# Designing a Minibinder Against a Putative Cyanobacterial Acetyltransferase

Our target is a putative acetyltransferase from Cyanophyceae, and the sequence shown may be one domain of it. The binder is a minibinder of 63 residues. Both structures and outcomes are computed: every verdict on binding rests on how the interface looks in a predicted complex, not on a measurement.

Target sequence: MTKPQWATLSTEFIAQARQHLHYQAFVAEVAGTIVGSAGGQRFDGLYPWIFSYSDRQYGYIWGIYVEPDYRHRGIATRLTQLTVEHLRGIGCTRVVLNAAPKARPLYQRLGFIDSNLMQLDLNETKLP

Starting binder sequence: MKKDYSNYLIIESPKSGFVFVRLPEGSTAEKTIKELKLGKDIIVYRAYVSKEFVEEFLKELNR

Backbone model:
Amino acid sequence: MTKPQWATLSTEFIAQARQHLHYQAFVAEVAGTIVGSAGGQRFDGLYPWIFSYSDRQYGYIWGIYVEPDYRHRGIATRLTQLTVEHLRGIGCTRVVLNAAPKARPLYQRLGFIDSNLMQLDLNETKLP
Amino acid sequence: MKKDYSNYLIIESPKSGFVFVRLPEGSTAEKTIKELKLGKDIIVYRAYVSKEFVEEFLKELNR
Repeated sequence: MTKPQWATLSTEFIAQARQHLHYQAFVAEVAGTIVGSAGGQRFDGLYPWIFSYSDRQYGYIWGIYVEPDYRHRGIATRLTQLTVEHLRGIGCTRVVLNAAPKARPLYQRLGFIDSNLMQLDLNETKLP
Repeated sequence: MKKDYSNYLIIESPKSGFVFVRLPEGSTAEKTIKELKLGKDIIVYRAYVSKEFVEEFLKELNR
């Protein structure tokens, strides 16, 4: 089992991701310990049209996590807000994420709404 | 023209509210936080962002 290196990871990962993916990660620390994280990036693969949908520039948020003992302190809300501000600043007009059921109220209070996105798990052993 | 990105600490303090600090080159978050004397129970968010990002985030917090 590997130990997390959140402080070093946040600095190095943010610098490299900006160069290649417009990826940005944020970490939250309490008393020197990393207790949460979030990340977001530009996501152009949802609609393969080139630029005919200028008001549909998507960002994607992933990896929102807060340690259980720290969840009542608004940290996930702050991490989400920081990530949304990054995506707004790079020109995204919409942001998508996969919400765990318990986290849906948090995202709804921030203004997220359901969308018509559907998914199919290709790792299943089912035939087409 | 490129935006000027730096490492920032975005600190949530029970007594001081939000404090935004650019980390000087060669400094650590621990040293910088100690020098600010913000008391206990702070939450530190670390970000490699521009000054413009920091200003816009502050605006959103105050809406």

## The site and the starting design

The site combines an edge strand of the target, Gln24 to Val30, with a neighboring helix that includes Arg78, Leu82 and Glu85. It is mixed ground: nonpolar patches at Phe26, Val30, Ile75 and Leu82, positive charge at Arg78, negative charge at Glu29 and Glu85.

The binder lays its third strand along the target's strand. There, binder Val44 and Arg46 pair backbone to backbone with target Glu29 and Val27, and Arg46 adds a salt bridge to Glu29. Binder Tyr45 rests on Ala28, Arg78, Leu79 and Leu82, while Ile43, in the loop just before, covers Val30 and Ile75. From the binder's first strand, Glu12 forms a salt bridge with Arg78. From its second helix, Phe53 and Phe57 press against the target's helix.

Each trial below is compared with the working design, meaning the best one so far.

## Trial 1: Lys40Asp

Lys40Asp is predicted to render the binder neither more nor less potent at binding the target. The working design stays as it is. Position 40 lies in the binder's loop before the third strand, and neither Lys40 nor Asp40 makes a steady contact with the target. With no partner nearby, reversing the charge probably has little to act on.

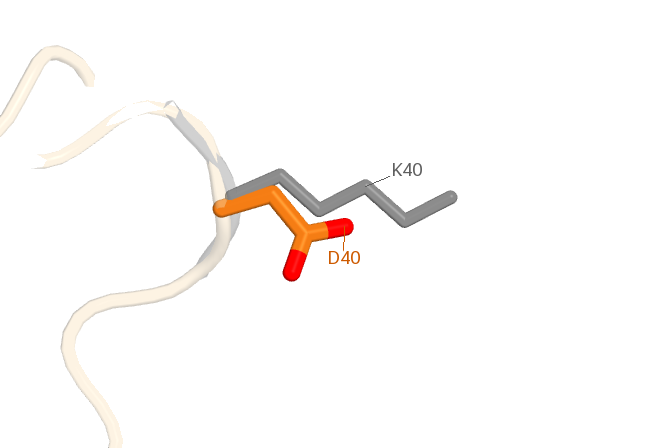
Close-up of Lys40Asp, with the old side chain gray and the new one orange; the target's residues are blue in these views, but none is close enough to be drawn here. Only one of the repeated predictions is pictured each time, with dashes for its possible hydrogen bonds; only those that persist from model to model count as bonds in the text.

## Trial 2: Val44Tyr

The interaction between the target and the Val44Tyr variant is expected to be unaffected, so Val44 remains. This residue is in the third strand, paired through its backbone with target Glu29. Tyr44 keeps that pairing, adds a hydrogen bond and packing to Glu29, and hydrogen-bonds to the backbone of Gly32. Elsewhere, binder Ile10 reaches Leu82 and Glu30 reaches Ala31 and Gly32, but Phe53 loses Leu82 and Phe57 loses Gln81. The contacts alone don't show why the gains fail to count; the losses may offset them.

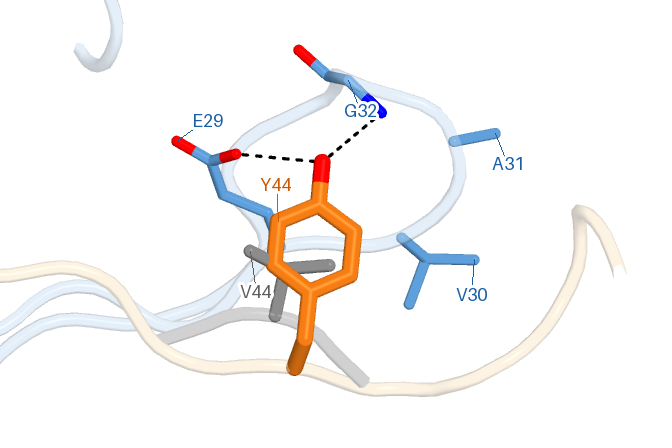
Close-up of Val44Tyr beside target residues Glu29, Val30, Ala31 and Gly32.

## Trial 3: Tyr45Met, Phe53Ser and Glu56Tyr

In the Tyr45Met, Phe53Ser and Glu56Tyr variant, the binder's predicted hold on the target is stronger. All three substitutions are carried forward.

In the third strand, Met45 keeps the contacts of Tyr45 and adds Ile75. In the second helix, Ser53 gives up everything Phe53 touched: Phe26, Leu82, Glu85 and His86. One turn or so along, Glu56 had only brushed Glu85, whereas Tyr56 hydrogen-bonds to the backbone of Glu85 and Gly89 and packs against Gly89. Binder Ile10 now meets Phe26 and Leu82, and Glu30 meets Ala31; Val49 loses Phe26, and Phe57 loses Gln81 and Leu82.

Removing a negative charge from beside Glu85 may help, but the trial can't divide the credit among the three.

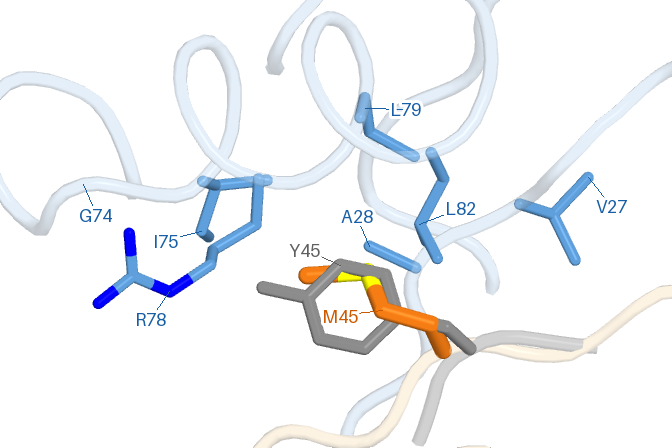
Close-up of Tyr45Met near target residues Ala28, Ile75, Arg78, Leu79 and Leu82.

## Trial 4: Met45Phe

Met45Phe is predicted to render the binder more potent at binding the target, and Phe45 joins the working design. This is a single substitution, so the gain belongs to it. Yet Phe45 touches the same five residues as Met45: Ala28, Ile75, Arg78, Leu79 and Leu82. Around it, Val44 gains packing on Glu29, while Arg46 loses its packing there and Glu30 loses a hydrogen bond to the backbone of Gly32. Since both side chains are nonpolar, the likelier difference is the flat aromatic ring, which may fill this patch better.

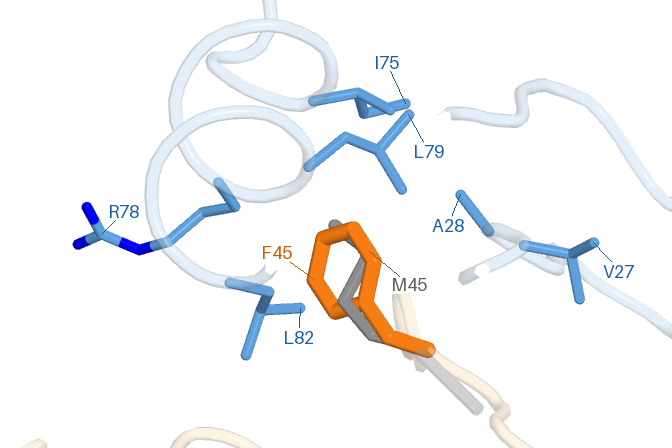
Close-up of Met45Phe against target residues Ala28, Ile75, Arg78, Leu79 and Leu82.

## Trial 5: Ser53Phe

The interaction between the target and the Ser53Phe variant is expected to suffer, and Ser53 stays. This substitution restores the starting residue in the second helix, now within a changed interface. Ser53 has no steady contact with the target; Phe53 gains one, with Ile90. A gained contact alongside a poorer prediction is a useful caution, and the contacts don't explain it.

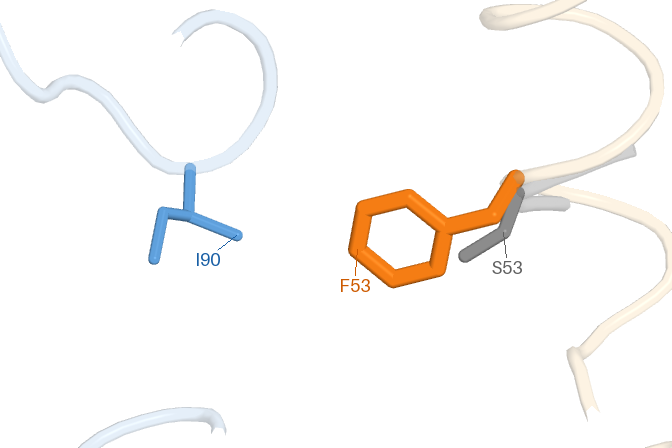
Close-up of Ser53Phe with target residue Ile90.

## Trial 6: Lys40Asp, Arg46Ser and Ser53Phe

In the Lys40Asp, Arg46Ser and Ser53Phe variant, the binder's hold on the target is predicted to be much weaker. None of the three is kept.

In the working design, the backbone of Lys40 hydrogen-bonds with that of Ala31; Asp40 comes only marginally close to Val30 and Ala31. Ser46 retains the backbone pairing with Val27 but loses the packing there and the salt bridge to Glu29. Phe53 lands on Phe26 and His86 this time, while Tyr56 loses its hydrogen bonds to the backbone of Glu85 and Gly89. Losing the positive charge opposite Glu29 is a plausible part of the damage, though the substitutions came together.

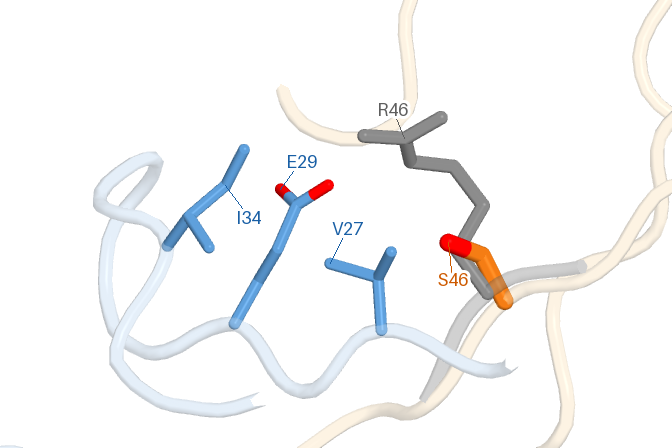
Close-up of Arg46Ser near target residues Val27, Glu29 and Ile34.

## Trial 7: Glu30Met, Ile43Asp and Val44Tyr

Glu30Met, Ile43Asp and Val44Tyr together are predicted to render the binder far less potent at binding the target. The working design is unchanged. The model can't place this variant reliably, so its new contacts can't be read. What is at stake is clearer: Glu30, in the first helix, packs on Gly32; Ile43 covers Val30 and Ile75; Val44 pairs with and packs on Glu29. A charged Asp43 is probably a poor match for the nonpolar pair Val30 and Ile75, but the blame can't be assigned to it alone.

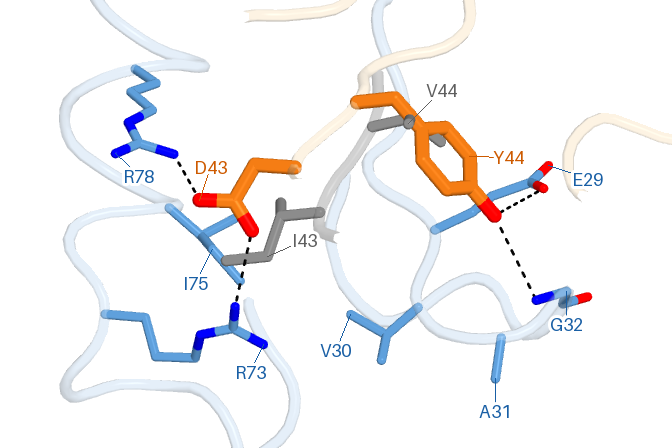
Close-up of Ile43Asp and Val44Tyr around target residues Glu29, Val30, Gly32 and Ile75.

## Trial 8: Phe45Arg, Arg46Ser and Tyr56Glu

The interaction between the target and the Phe45Arg, Arg46Ser and Tyr56Glu variant is expected to suffer badly, and all three are dropped. Again, no dependable placement emerges. The substitutions put at risk Phe45's nonpolar patch, Arg46's salt bridge to Glu29, and Tyr56's hydrogen bonds to Glu85 and to the backbone of Glu85 and Gly89. Arg45 would also bring positive charge toward target Arg78, a likely source of repulsion, although the three effects aren't separated.

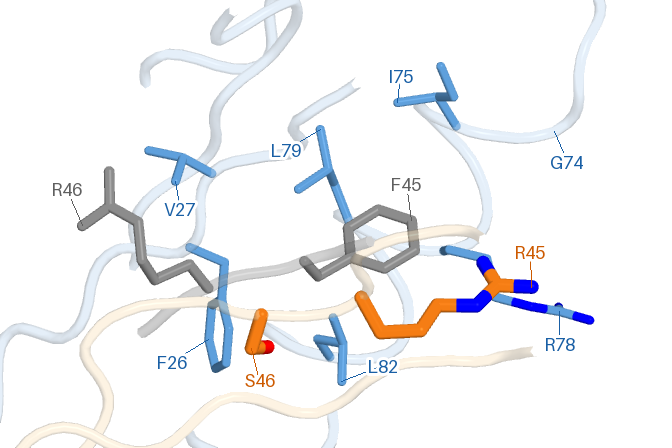
Close-up of Phe45Arg and Arg46Ser, laid onto the earlier design's pose, near target residues Val27, Ile75, Arg78 and Leu82.

## Trial 9: Glu30Lys

In the Glu30Lys variant, the binder's hold on the target is predicted to be unchanged, and Glu30 stays. From the first helix, both Glu30 and Lys30 pack on target Gly32. Glycine has no side chain, let alone a charged one, so the contact itself probably has little preference for either sign.

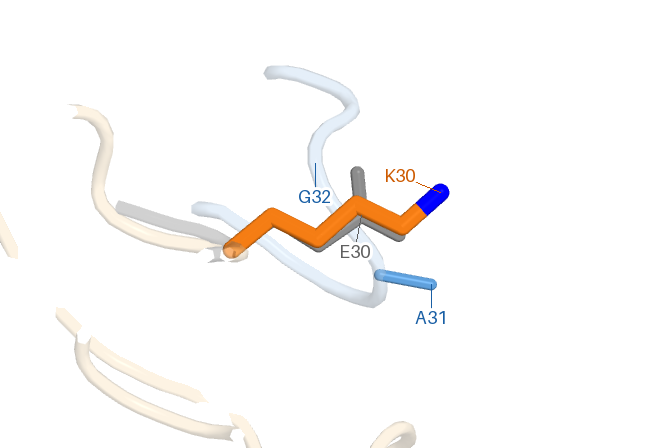
Close-up of Glu30Lys beside target residues Ala31 and Gly32.

## Trial 10: Phe45Tyr, Tyr48Leu and Tyr56Glu

Phe45Tyr, Tyr48Leu and Tyr56Glu together are predicted to render the binder far less potent at binding the target. None is carried forward.

The whole pose shifts. Tyr45 keeps Ala28, Arg78, Leu79 and Leu82 but loses Ile75. Further along the third strand, Leu48 preserves the backbone hydrogen bond to Gln24, adds a backbone pairing with Ala25, and packs on Ala25 and Val27. Glu56 has no steady contact at all. Binder Tyr5 finds Phe26 and Leu82, and the backbone of Val49 bonds to target Arg18; meanwhile Ile10 loses Phe26, Glu30 loses Gly32 and Val44 loses its packing on Glu29.

Returning a negative charge to the neighborhood of Glu85 may contribute, but this trial doesn't isolate it.

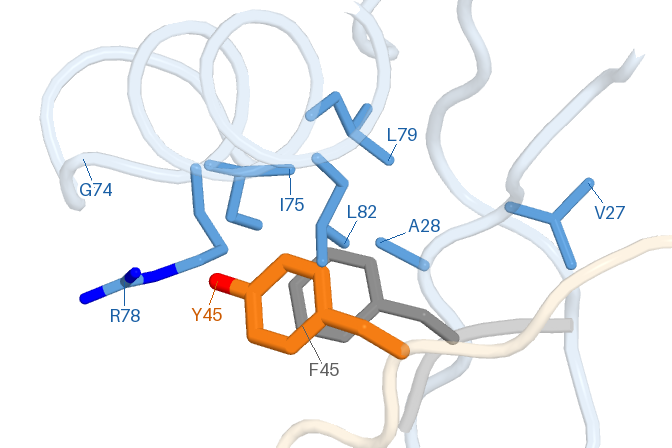
Close-up of Phe45Tyr near target residues Ala28, Ile75, Arg78, Leu79 and Leu82.

## Trial 11: Ile43Thr

The interaction between the target and the Ile43Thr variant is expected to suffer badly, and Ile43 stays. Here one substitution carries the whole effect. From its loop, Ile43 packs on Val30 and Ile75; Thr43 makes no steady contact. Phe45 also loses Ile75, though it gains Val27, and Val44 loses its packing on Glu29 while Glu30 gains a hydrogen bond to the backbone of Gly32. Threonine is smaller and more polar, so it probably covers this nonpolar pair less well.

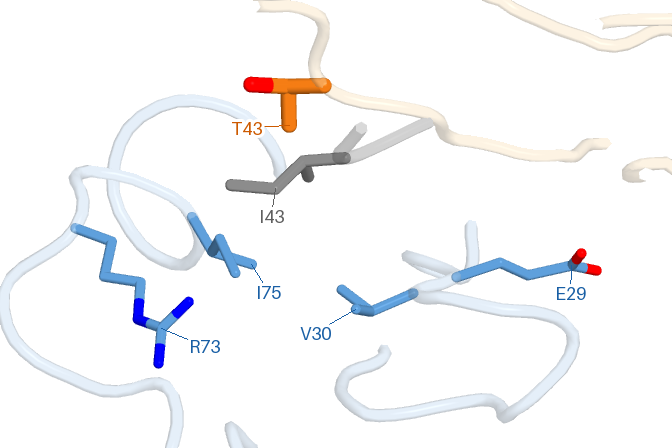
Close-up of Ile43Thr near target residues Glu29, Val30, Arg73 and Ile75.

## Trial 12: Phe18Tyr, Ile42Gln and Glu60Phe

In the Phe18Tyr, Ile42Gln and Glu60Phe variant, the binder's hold on the target is predicted to be weaker, so the working design stands. In the second strand, Phe18 packs on Arg78, while Tyr18 hydrogen-bonds to it instead. In the loop, position 42 remains marginal with either residue. In the second helix, Glu60 sits near the like charge of Glu85; Phe60 packs on Arg88. Tyr56 loses its hydrogen bond to the backbone of Glu85. The contacts don't settle which change matters most.

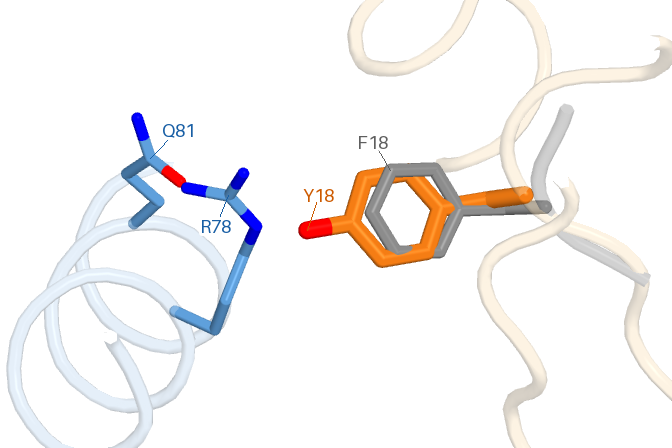
Close-up of Phe18Tyr beside target residues Arg78 and Gln81.

## Trial 13: Arg46Trp

Arg46Trp is predicted to render the binder far less potent at binding the target, and Arg46 stays. Trp46 preserves the backbone pairing with Val27 and the packing on it. It even packs on Glu29 and hydrogen-bonds to it. What disappears is the salt bridge, along with a contact between binder Leu61 and Leu82. A neutral side chain can't replace arginine's positive charge beside Glu29, which is probably an important part of this single-substitution loss.

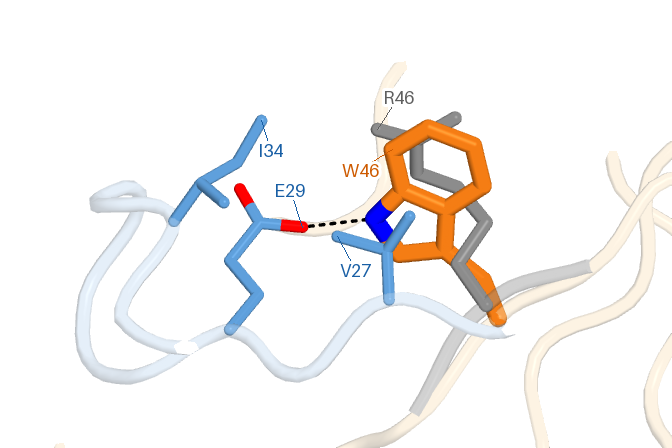
Close-up of Arg46Trp near target residues Val27, Glu29 and Ile34.

## Trial 14: Phe45Trp

The interaction between the target and the Phe45Trp variant is expected to suffer badly, and Phe45 is retained. Phe45 sits across Ala28, Ile75, Arg78, Leu79 and Leu82; for Trp45 the model offers no pose firm enough to read. Tryptophan is aromatic too, so aromaticity alone isn't sufficient. Its greater bulk may be too much for this patch.

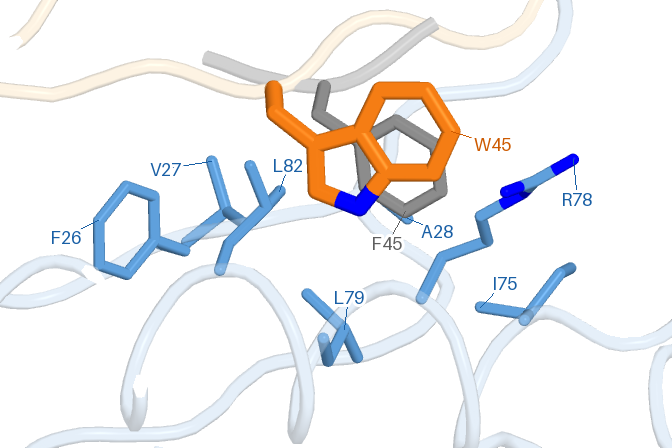
Close-up of Phe45Trp among target residues Ala28, Ile75, Arg78, Leu79 and Leu82.

## Trial 15: Glu30Tyr, Asp41Gly and Phe57Lys

In the Glu30Tyr, Asp41Gly and Phe57Lys variant, the binder's hold on the target is predicted to be much weaker. All three are set aside. Glu30 packs on Gly32, Asp41 in the loop merely skirts Val30 and Ala31, and Phe57 in the second helix packs on Phe26, Glu85 and His86. The variant's own contacts are too uncertain to describe. Lys57 would lack the aromatic surface that Phe57 offers Phe26, a possible cause among three entangled changes.

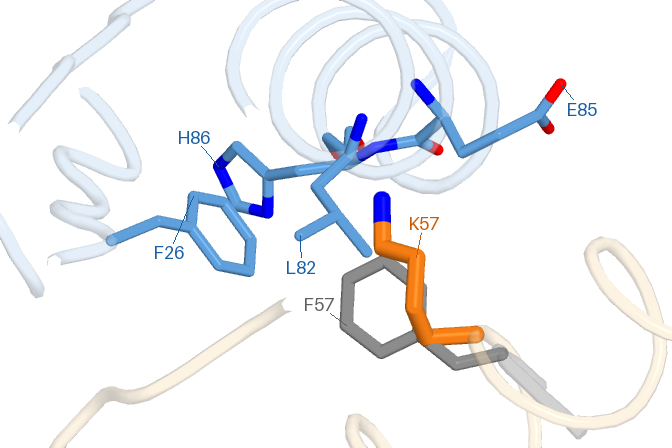
Close-up of Phe57Lys, laid onto the earlier design's pose, near target residues Phe26, Leu82, Glu85 and His86.

## Trial 16: Asp41Glu

Asp41Glu is predicted to render the binder neither more nor less potent at binding the target, and Asp41 remains. Both residues stay at the fringe of Val30 and Ala31. The charge is the same and the side chain only slightly longer, so a neutral result is unsurprising.

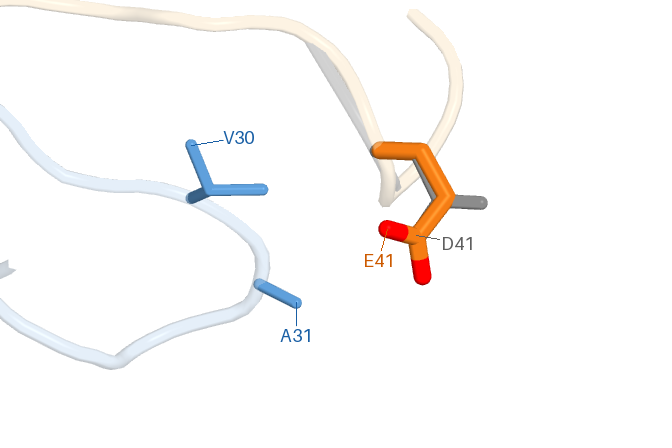
Close-up of Asp41Glu beside target residues Val30 and Ala31.

## Trial 17: Val49Ile

The interaction between the target and the Val49Ile variant is expected to be unaffected, and Val49 stays. At the end of the third strand, either residue only grazes Gln24. Leu61 loses its packing on Leu82, with no visible cost in the prediction. Valine and isoleucine are both nonpolar and close in size, which probably accounts for the small effect.

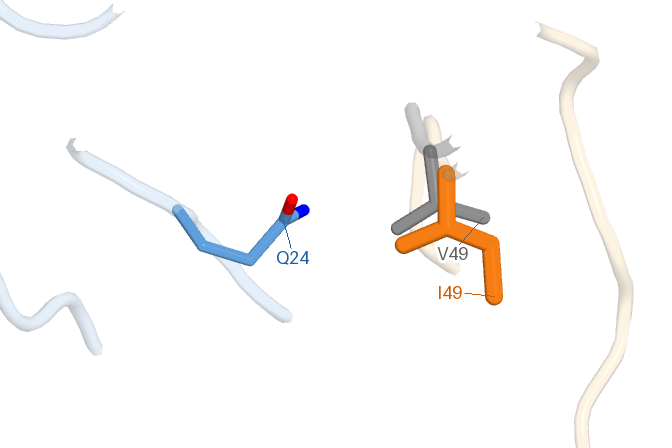
Close-up of Val49Ile beside target residue Gln24.

## Trial 18: Phe18Trp, Phe45Ile and Arg46Tyr

In the Phe18Trp, Phe45Ile and Arg46Tyr variant, the binder's hold on the target is predicted to be much weaker, and the working design is kept. No reliable pose shows what replaces the old contacts: Phe18 on Arg78, Phe45 on its five-residue patch, and Arg46 with Val27 and Glu29. Tyr46, like Trp46 before it, lacks the positive charge for Glu29. That may contribute, but the other two substitutions could matter as well.

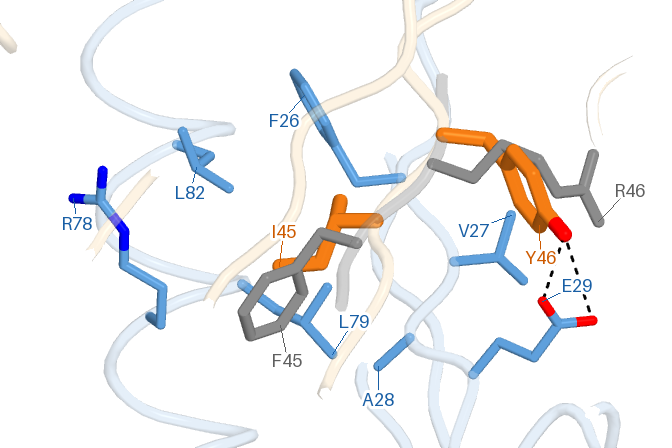
Close-up of Phe45Ile and Arg46Tyr near target residues Val27, Ala28, Glu29, Arg78 and Leu82.

## Trial 19: Glu12Tyr, Lys40Phe and Phe45Gln

Glu12Tyr, Lys40Phe and Phe45Gln together are predicted to render the binder far less potent at binding the target. None is adopted. Glu12 packs on Arg78 and forms a salt bridge with it, Lys40 pairs through its backbone with Ala31, and Phe45 covers its nonpolar patch. The variant's placement is too unsure to trace their replacements. Tyr12 carries no negative charge to pair with Arg78, one likely weakness among the three.

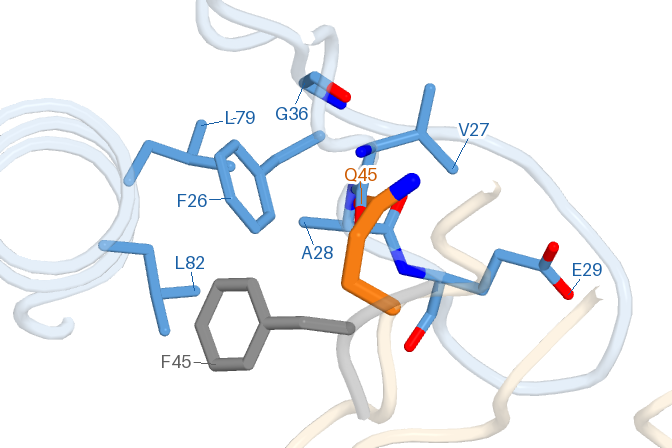
Close-up of Phe45Gln, laid onto the earlier design's pose, near target residues Val27, Ala28, Leu79 and Leu82.

## The final design: Tyr45Phe, Phe53Ser and Glu56Tyr

The overall best is the design that emerged from trial 4. It differs from the start by Tyr45Phe, Phe53Ser and Glu56Tyr, and is predicted to bind far better than the start, with a confidently modelled interface.

Final binder sequence: MKKDYSNYLIIESPKSGFVFVRLPEGSTAEKTIKELKLGKDIIVFRAYVSKESVEYFLKELNR

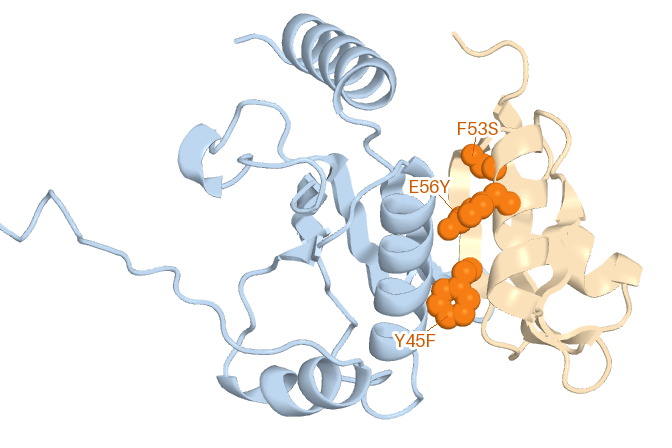
The whole final complex, with the target pale blue, the binder pale orange, and the side chains that differ from the start shown as orange spheres.

## What this target wants from a binder

The predictions favor a third strand that pairs with the target's edge strand and carries the right side chains. At position 45 they favor phenylalanine: methionine is weaker and tryptophan far worse in single comparisons. Tyrosine, isoleucine, arginine and glutamine appear there only in losing combinations, so their individual costs are unknown.

Position 43 calls for a nonpolar side chain over Val30 and Ile75. Threonine alone is predicted to be very costly, and aspartate fails in company. Position 46 favors arginine, whose charge answers Glu29. Tryptophan alone fares far worse even with its backbone pairing intact, while serine and tyrosine fail only in combinations.

On the second helix, Tyr56 looks valuable for its hydrogen bonds around Glu85 and Gly89, but it arrived with other changes, and its reversals to glutamate were never tested alone. Ser53 is favored over phenylalanine in the final setting, for reasons the contacts leave open. Keeping Phe57 against Phe26, and Glu12 opposite Arg78, is sensible but less certain, since both were changed only alongside other residues.

Some places are forgiving: Glu30Lys, Asp41Glu and Val49Ile are all predicted to be neutral. Lys40Asp and Val44Tyr were neutral alone too, but only in the starting design.

What to avoid, then, is polar or oversized replacement at the nonpolar center, loss of positive charge beside Glu29, and, more tentatively, added negative charge near Glu85. Nor should contacts simply be counted: Ser53Phe and Arg46Trp both gain some and are still predicted to bind less well.